# Fitting a nanobody to ribonuclease DdI

The starting design is a nanobody that sits against ribonuclease DdI of Dictyostelium discoideum using its three binding loops, CDR1, CDR2 and CDR3. Every complex described here is a computed model, and the binding outcomes drawn from those models are predictions, not measurements.

Starting nanobody: EVQVVESGGGLVQPGGSLRLSCAASGFSISSGGADIGWYRQAPGNQHERVAIIDFAGRTHYPDSVKGRFTISRDNAKNTGYLQMNSLKSEDTAVYYCATFFESPARGFRVYWGQGTQVTVSS

Target: SSKPGDFDFYLFVQQWIYSYCDSQTCIQNKEREAFTIHGLWPENSDGSYPSFCSGPSFNVNAIQDLEDQLNFDWPSLTGPNTDFWTHEFSKHGTCSITGPITDIHDYFATGIKLYTEFNITAALESENIYPSDSNTYKPVDITNAITTHFGGKPGIQCSSGQLSTVAVCIDKNSLSIMDCPDLQGWSCSGSVKFPSTA

Co-folded model of the target and the binder:
């Protein structure tokens, strides 16, 4: 579906810089030990999703007051931040214009708010899961730490045996955490690294 | 080498048709999960998206071209297409193809072509 609001929930997706830059050539931010925002994505329980819905064209002036924060929390690692934000709004944000999110500014402000609320690093640390170039962790320990800390089952993805991506699932109306349904491709197999260097 | 190359532009009279091609090399548009978009830019203007076809084959068009332009993709040929019918003078622009990759594990990347000129004039 491509109509705004025609989806089941949001995936709020954060990426671990070191793991991401192992699979991609990064030109900036590659030495930050952090999860950063990839996107807020309308999603359906069956794995389908709307994209490129009707709506306003992205205009960086609409988020001028947020831009410093977005440069830090929602950076591109492979190109200009504005190209990244343009894409995220064009593909995902246009489909998110529903009751609680009404415009471009609301979309990005919501991402910043969710990022602050769902501090993945803190959740993992609460269960003694730290970035390390030598330790490995069981995927179930990672998802359990996040579930215990935030109250909702997450999705995770790995790249080259490394934790790369964490998604929390967000109710589309309340913008509160919910359990992620079982989505294809949102699991890791075997023990995984959580790198502390690029 | 990763690249995207447009072709098929040219001079056409109002009411005419052109078919643009967007050939990708150095990567697969099917196995990479690419969305393909066509954009245009007239002198002094910003890029305007005129068509997008996502990995699943769903298409989107702005009102200015809806019903006249059709985007398609041939994954086996690693190529996207823009069929432009009923061309008007205001369609005159440089047309760019872009391929967008986005997945949770591999993040976001875009590859732009160099552009192909379309001129609609009597």
């Amino acid at each position: 579906s491509s109509k705004p609001g025609d989806f089941d929930f949001y995936l709020f997706v954060q990426q671990w810089i070191y793991s991401y830059c192992d699979s991609q050539t990064c030109i900036q931010n590659k030495e930050r030990e952090a999860f950063t925002i990839h996107g807020l994505w309308p999603e359906n329980s069956d794995g389908s999703y709307p994209s490129f819905c009707s709506g306003p064209s992205f205009n960086v002036n609409a988020i001028q007051d947020l831009e410093d924060q977005l440069n830090f929390d929602w950076p591109s690692l492979t190109g200009p931040n504005t190209d990244f934000w343009t894409h995220e709004f064009s593909k995902h944000g246009t489909c998110s214009i529903t009751g609680p999110i009404t415009d471009i500014h609301d979309y990005f402000a919501t991402g910043i708010k969710l990022y602050t609320e769902f501090n993945i690093t803190a959740a993992l640390e609460s269960e003694n899961i730290y970035p390390s170039d030598s330790n490995t962790y069981k995927p179930v320990d990672i998802t359990n730490a996040i579930t215990t800390h935030f109250g909702g089952k997450p999705g995770i993805q790995c790249s080259s045996g490394q934790l790369s991506t964490v998604a929390v699932c967000i109710d589309k109306n309340s913008l509160s955490i919910m359990d992620c349904p079982d989505l294809q491709g949102w699991s890791c197999s075997g023990s995984v690294k959580f790198p502390s260097t690029a | 080498e990763v690249q995207v190359v447009e072709s098929g532009g040219g001079l056409v009279q109002p009411g005419g048709s052109l078919r643009l091609s967007c050939a990708a090399s150095g990567f697969s548009i099917s196995s990479g999960g690419a969305d393909i978009g066509w954009y245009r830019q007239a002198p002094g203007n910003q890029h305007e998206r005129v068509a997008i076809i996502d990995f699943a084959g769903r298409t989107h068009y702005p009102d200015s071209v809806k019903g006249r332009f059709t985007i398609s993709r041939d994954n086996a040929k690693n190529t996207g297409y823009l069929q432009m019918n009923s061309l008007k003078s205001e369609d005159t622009a440089v047309y760019y193809c872009a391929t967008f990759f986005e997945s949770p594990a591999r993040g976001f990347r875009v590859y732009w072509g160099q552009g192909t000129q379309v001129t609609v004039s009597s």

Residues are numbered sequentially along each chain, not by an antibody scheme. The binder's CDR3 places Glu102 among the target's His38, His87 and His92, and reaches the strands carrying Gln157 and Thr165. CDR2 lies along the target loop from Tyr49 to Phe52. From CDR1, Asp35 meets the target's Phe52 and Lys91.

## CDR3 and CDR1

Q: In CDR3, Glu102 hydrogen-bonds to those target histidines and forms a salt bridge with Lys91, while Pro104 rests against the target's Trp41, Gln157, Thr165 and Trp186. What does Glu102Trp + Pro104Leu do?

A: It comes out far behind the starting design in the prediction. The model finds no reliable placement for the binder. Lost polar bonds and added bulk are plausible causes, though the two edits cannot be separated.

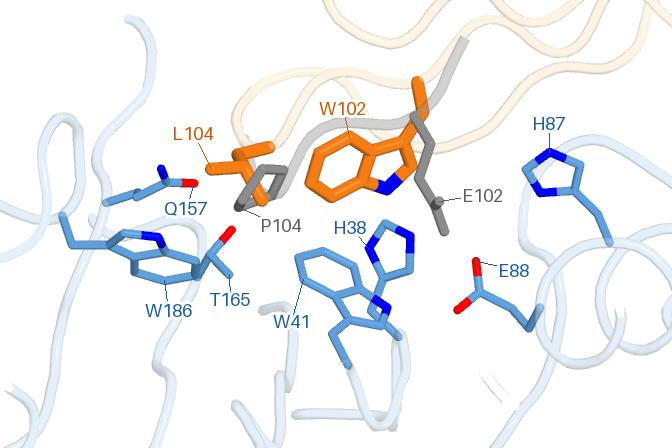
Glu102Trp + Pro104Leu, with old side chains in gray, new ones in orange, and target residues including His38, Trp41 and His87 in blue. Dashes in these pictures mark polar contacts in a single prediction; some don't hold up in repeat predictions, and the text doesn't count them.

Q: The binder's Asp35 lies against the target's Phe52 and pairs its charge with Lys91. How does Asp35Ile fare?

A: This edit is expected to hurt greatly, and the pose becomes uncertain. Isoleucine could offer Phe52 a nonpolar surface but cannot form a salt bridge, which suggests that the charge matters.

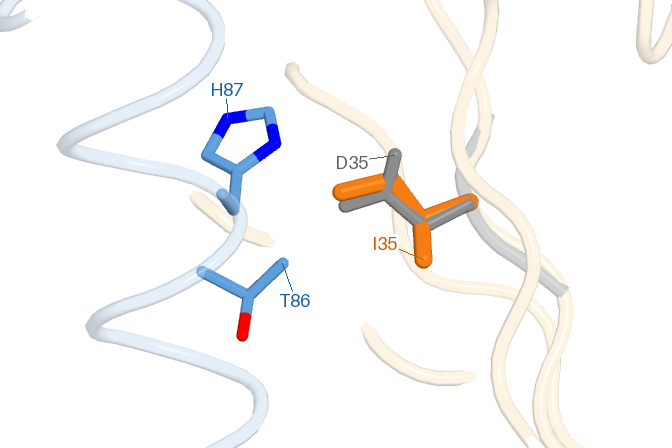
Asp35Ile near the target's Thr86 and His87, with the old binder laid onto the new pose.

Q: The binder's Asp35 and Glu102 both pair with the target's Lys91. What follows from Asp35Phe + Glu102Ser?

A: The design falls far behind in the prediction, so the starting design remains the current lead. No dependable complex emerges, perhaps because neither new side chain can balance the lysine's charge.

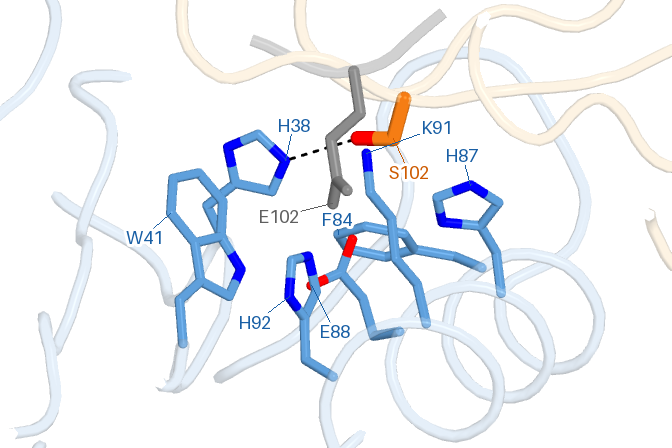
Glu102Ser among target residues including His38, His87, Lys91 and His92.

Q: Ile29 in CDR1 has no lasting contact with the target, and Ala105 in CDR3 touches the target's Gln157 and bonds to it through its own backbone. What about Ile29Phe + Ala105Leu?

A: It comes out ahead in the prediction and becomes the current lead. Leu105 keeps alanine's contacts and extends to the target's Cys158 and Ser159, while Phe29 finds no steady partner. The backbone hydrogen bond to the target's Tyr20 passes from binder Phe108 to Arg106. Broader packing by leucine is the likeliest explanation, although neither edit is tested alone.

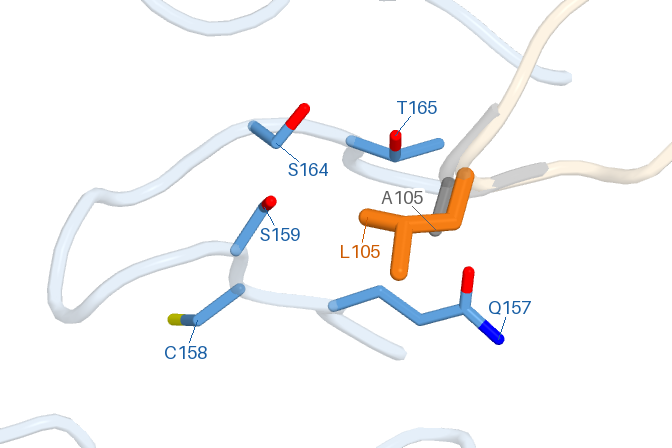
Ala105Leu beside the target's Gln157, Cys158 and Ser159.

Q: The binder's Glu102 reaches the target's histidines, Trp41 and Lys91, and the backbone of Arg106 bonds to the target's Tyr20. How does Glu102Asp + Arg106Leu compare?

A: It probably comes out behind in the prediction. Leu106 keeps the backbone bond, and Asp102 still bonds to the histidines, but the salt bridge and the packing against His38, Trp41 and His92 disappear. Binder Leu105 also loses some contacts. Aspartate has the same charge but is one carbon shorter, so reach may be the problem.

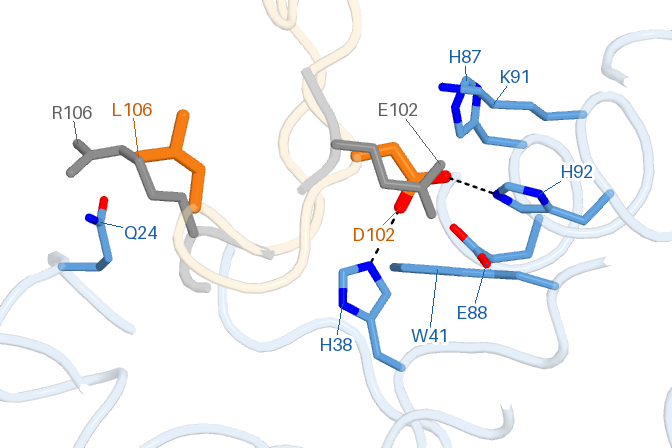
Glu102Asp + Arg106Leu with target residues including Gln24, His38, His87 and Lys91.

## The aromatic patches and the CDR3 turn

Q: His60 in CDR2 lies against the target's Phe52 and bonds to its backbone. Phe108 in CDR3 meets the target's Phe84 and His87, with a backbone bond to Thr78. What happens with His60Tyr + Phe108Tyr?

A: The pair is expected to hurt. Tyr60 bonds to the target's Ser51 instead, and Tyr108 keeps its packing but loses the Thr78 bond. Binder Asp54 gives up its bond to Ser51, and Asp35 and Arg106 lose contacts too. The larger side chains may nudge their neighbours out of position.

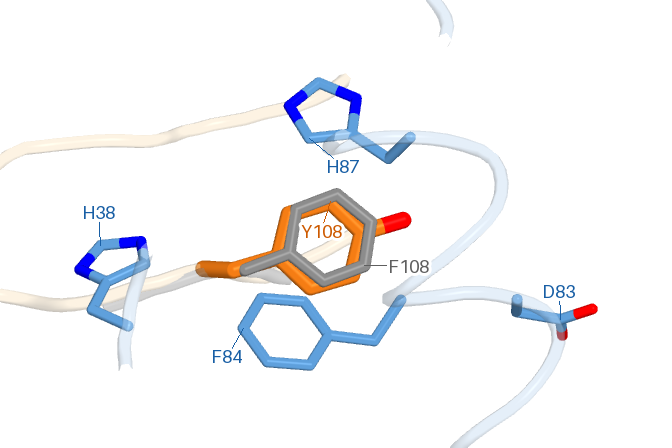
Phe108Tyr with the target's His38, Asp83, Phe84 and His87.

Q: The binder's Pro104 nestles against the target's Trp41, Gln157 and Trp186, while Gly107 only grazes the target's Gln15, Tyr20 and His38. Where does Pro104His + Gly107His land?

A: Far behind the current lead in the prediction, with no trustworthy pose. Proline restricts a backbone and glycine permits unusual bends, so replacing both may distort the loop.

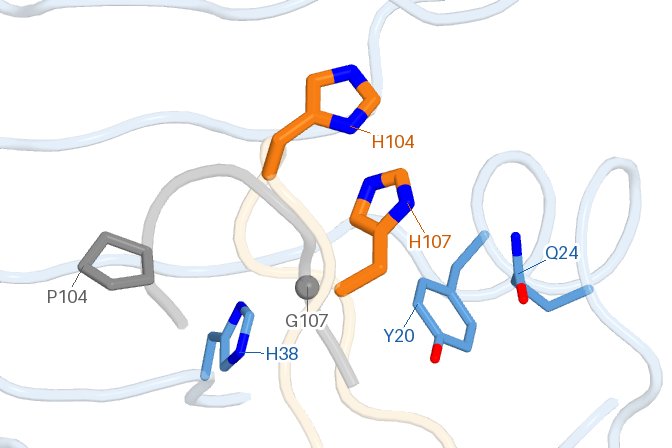
Pro104His + Gly107His near the target's Tyr20, Gln24 and His38, with the old binder laid onto the new pose.

Q: What does Gly107Leu do by itself, at that same lightly touching binder position?

A: It is expected to hurt badly, and the model cannot place the binder with confidence. Light contact need not mean spare room: this spot may have no space for a side chain, or may need glycine's flexibility.

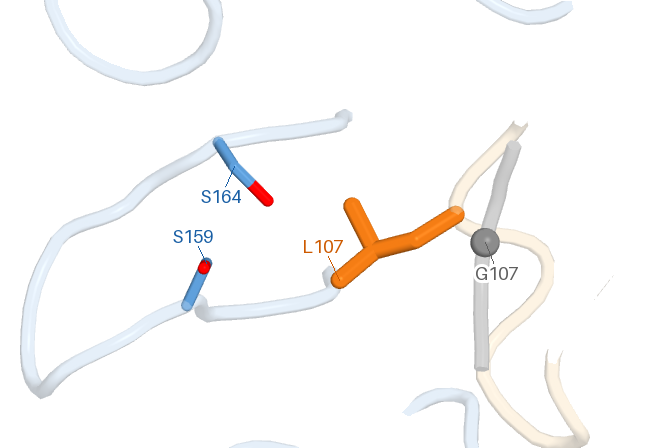
Gly107Leu near the target's Ser159 and Ser164, with the old binder laid onto the new pose.

## In and around the acidic positions

Q: Neither Gly33 in CDR1 nor Phe101 in CDR3 touches the target consistently. What comes of Gly33Arg + Phe101Leu?

A: The design comes out slightly ahead in the prediction, and both edits join the current lead. Arg33 just brushes the target's Tyr49, and Leu101 has no steady partner, so the contacts do not explain the gain.

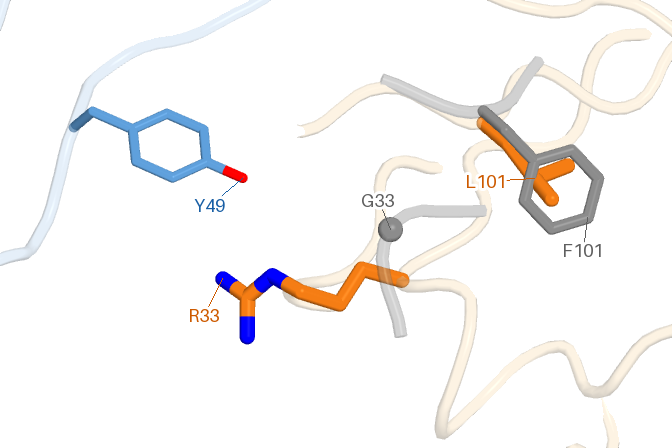
Gly33Arg + Phe101Leu with the target's Tyr49.

Q: The binder's Glu102 sits among the target's histidines, and its Phe108 covers the target's Phe84 and His87. How does Glu102Asp + Phe108Asn do?

A: The prediction puts it far behind, without a settled pose. The setback is larger than for the earlier design containing Asp102, hinting that the aromatic ring matters, though the two designs differ elsewhere too.

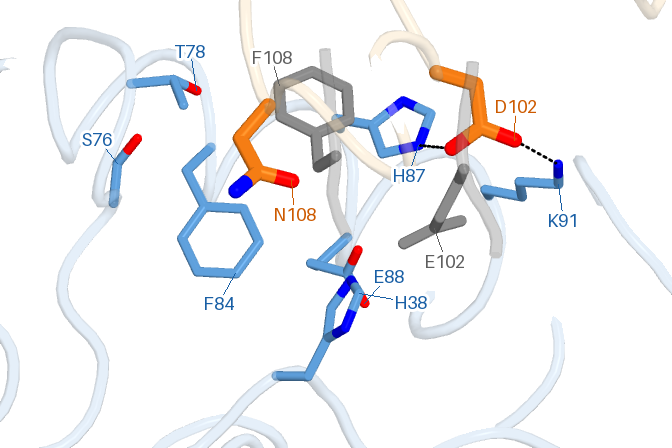
Glu102Asp + Phe108Asn with target residues including Thr78, Phe84, His87 and Lys91.

Q: Asp35Trp puts a large ring where the binder's aspartate meets the target's Phe52 and Lys91. What is the result?

A: The edit is expected to hurt severely, and no convincing complex forms in the model. As with isoleucine, a hydrophobic side chain seems unable to stand in for a small acid.

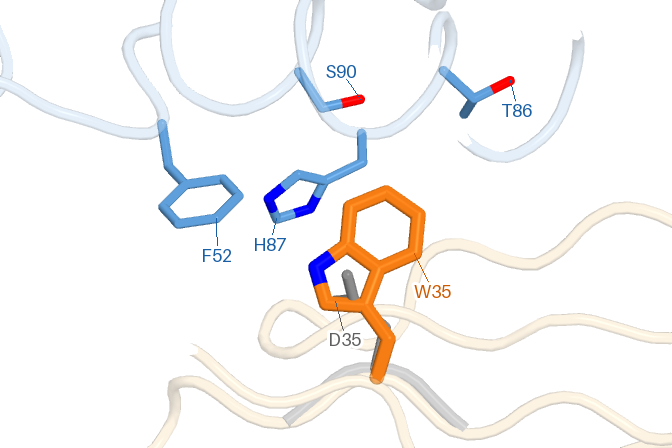
Asp35Trp near the target's Phe52, Thr86, His87 and Ser90, with the old binder laid onto the new pose.

## CDR2 and the loop from Tyr49 to Phe52

Q: The binder's His60 both touches the target's Phe52 and hydrogen-bonds to its backbone. What does His60Leu change?

A: This design probably falls behind in the prediction. Leu60 still meets Phe52, and it and binder Thr59 pick up the target's Ser1. However, the bond to Phe52 is gone, along with contacts made by binder Asp54, Arg58 and Phe108. Packing alone may not hold this polar network in place.

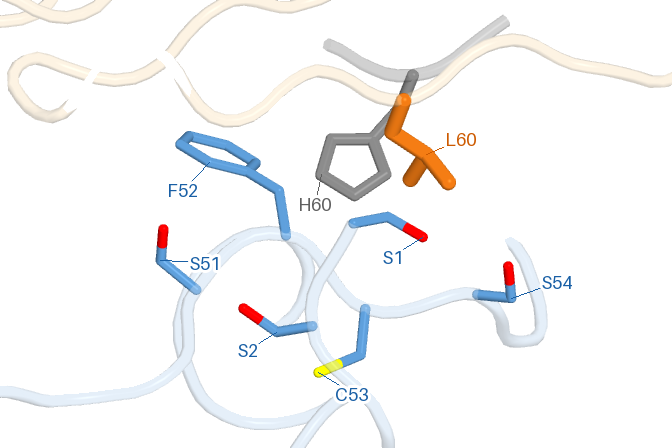
His60Leu with target residues including Ser1, Ser51 and Phe52.

Q: The binder's Arg58 bonds to the target's Ser51 and the backbones of Ser1 and Tyr49, near where His60 holds Phe52. How about Arg58Lys + His60Tyr?

A: Together they are expected to hurt. Lys58 turns to the target's Ser1 and Ser2, while Tyr60 bonds to the Ser51 backbone. Binder Asp54 loses its Ser51 bond, and Glu102 its salt bridge. Both designs with Tyr60 lose that Asp54 bond, so tyrosine may disturb it, although it is never tried alone.

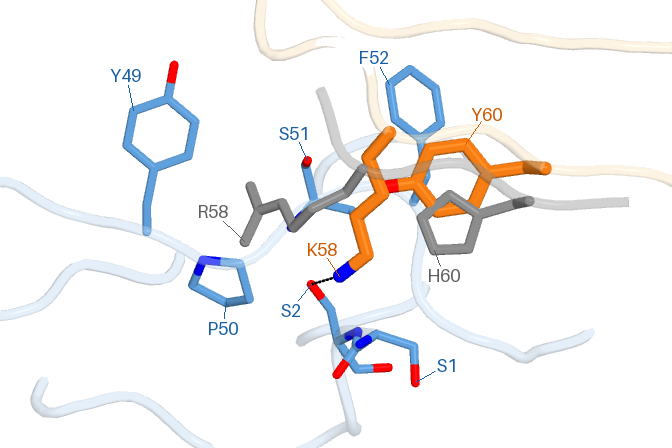
Arg58Lys + His60Tyr with target residues including Ser1, Ser2, Tyr49, Ser51 and Phe52.

Q: Ala56 in CDR2 has no regular partner on the target. What does Ala56Tyr bring?

A: It is expected to help slightly, and this design becomes the current lead. Tyr56 settles against the target's Tyr49, probably because its ring spans a gap that alanine cannot.

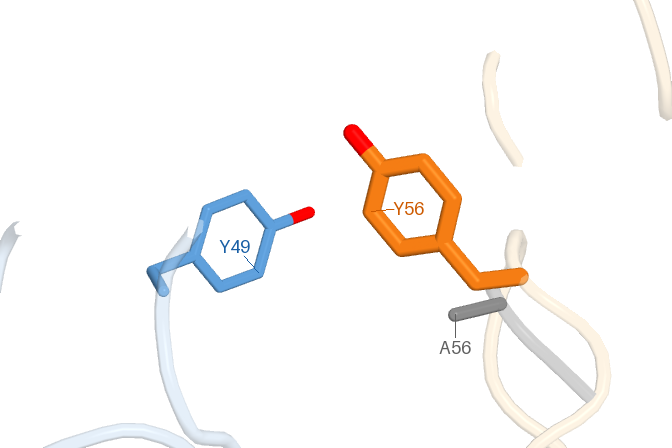
Ala56Tyr beside the target's Tyr49.

## The histidine cluster

Q: The binder's Glu102 still engages the target's histidines and Lys91, and the Arg106 backbone still bonds to the target's Tyr20. What does Glu102Tyr + Arg106Phe do?

A: It comes out far behind in the prediction, and the binder shifts. Tyr102 leaves the histidines for the target's Gln157 and Trp186, Phe106 only skims Cys158 and Ser159, and binder Pro104 loses its hold on the target's Trp41 and Gln157. The new contacts apparently cannot replace glutamate's network.

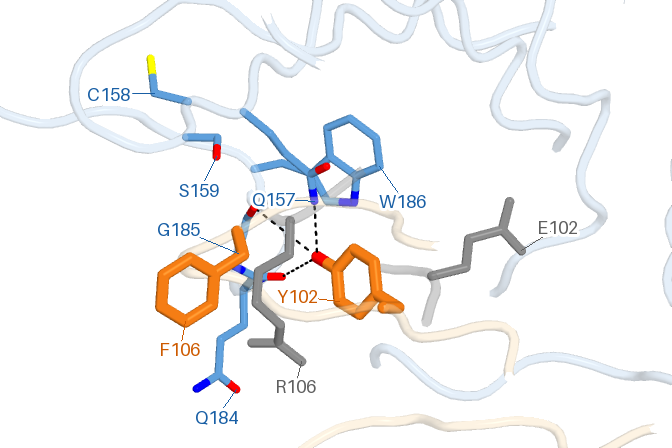
Glu102Tyr + Arg106Phe near the target's Gln157, Ser159 and Trp186, with the old binder laid onto the new pose.

## The whole interface

The best design carries Ile29Phe + Gly33Arg + Ala56Tyr + Phe101Leu + Ala105Leu. It comes out far ahead of the starting design in the prediction, with a confidently modelled interface.

Final nanobody: EVQVVESGGGLVQPGGSLRLSCAASGFSFSSGRADIGWYRQAPGNQHERVAIIDFYGRTHYPDSVKGRFTISRDNAKNTGYLQMNSLKSEDTAVYYCATFLESPLRGFRVYWGQGTQVTVSS

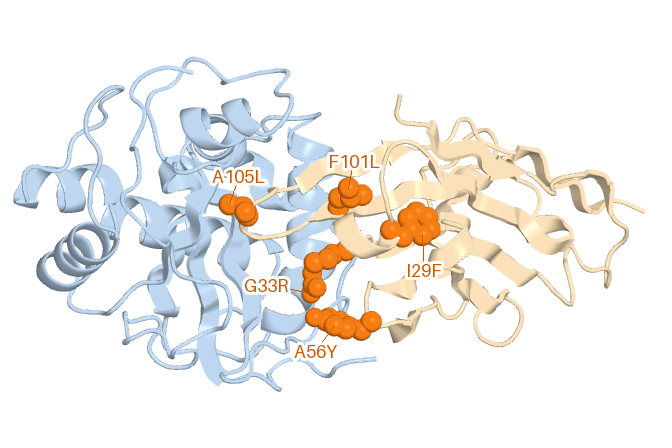
The final complex, with the target in pale blue, the binder in pale orange and the side chains that differ from the start as orange spheres.

The predictions favor an acidic core on the binder: Asp35 paired with the target's Lys91, and Glu102 long enough to reach both that lysine and the histidines. Every design replacing either acid fares worse or probably worse, though only Asp35 is edited alone. In the rest of CDR3 they favor glycine at 107 and, on the evidence of paired edits, proline at 104 against the target's tryptophans and phenylalanine at 108 against its Phe84 and His87. In CDR2 they favor keeping the hydrogen bonds of Asp54, Arg58 and His60.

The predicted room for improvement lies around that core, with leucine at binder position 105 along the target's Gln157 to Ser159, and tyrosine at 56 against its Tyr49. The edits at 29, 33 and 101 are carried along without a clear role. The models argue against trading the acids for hydrophobic bulk, crowding the CDR3 turn, or gaining a contact at the cost of an established hydrogen-bond network.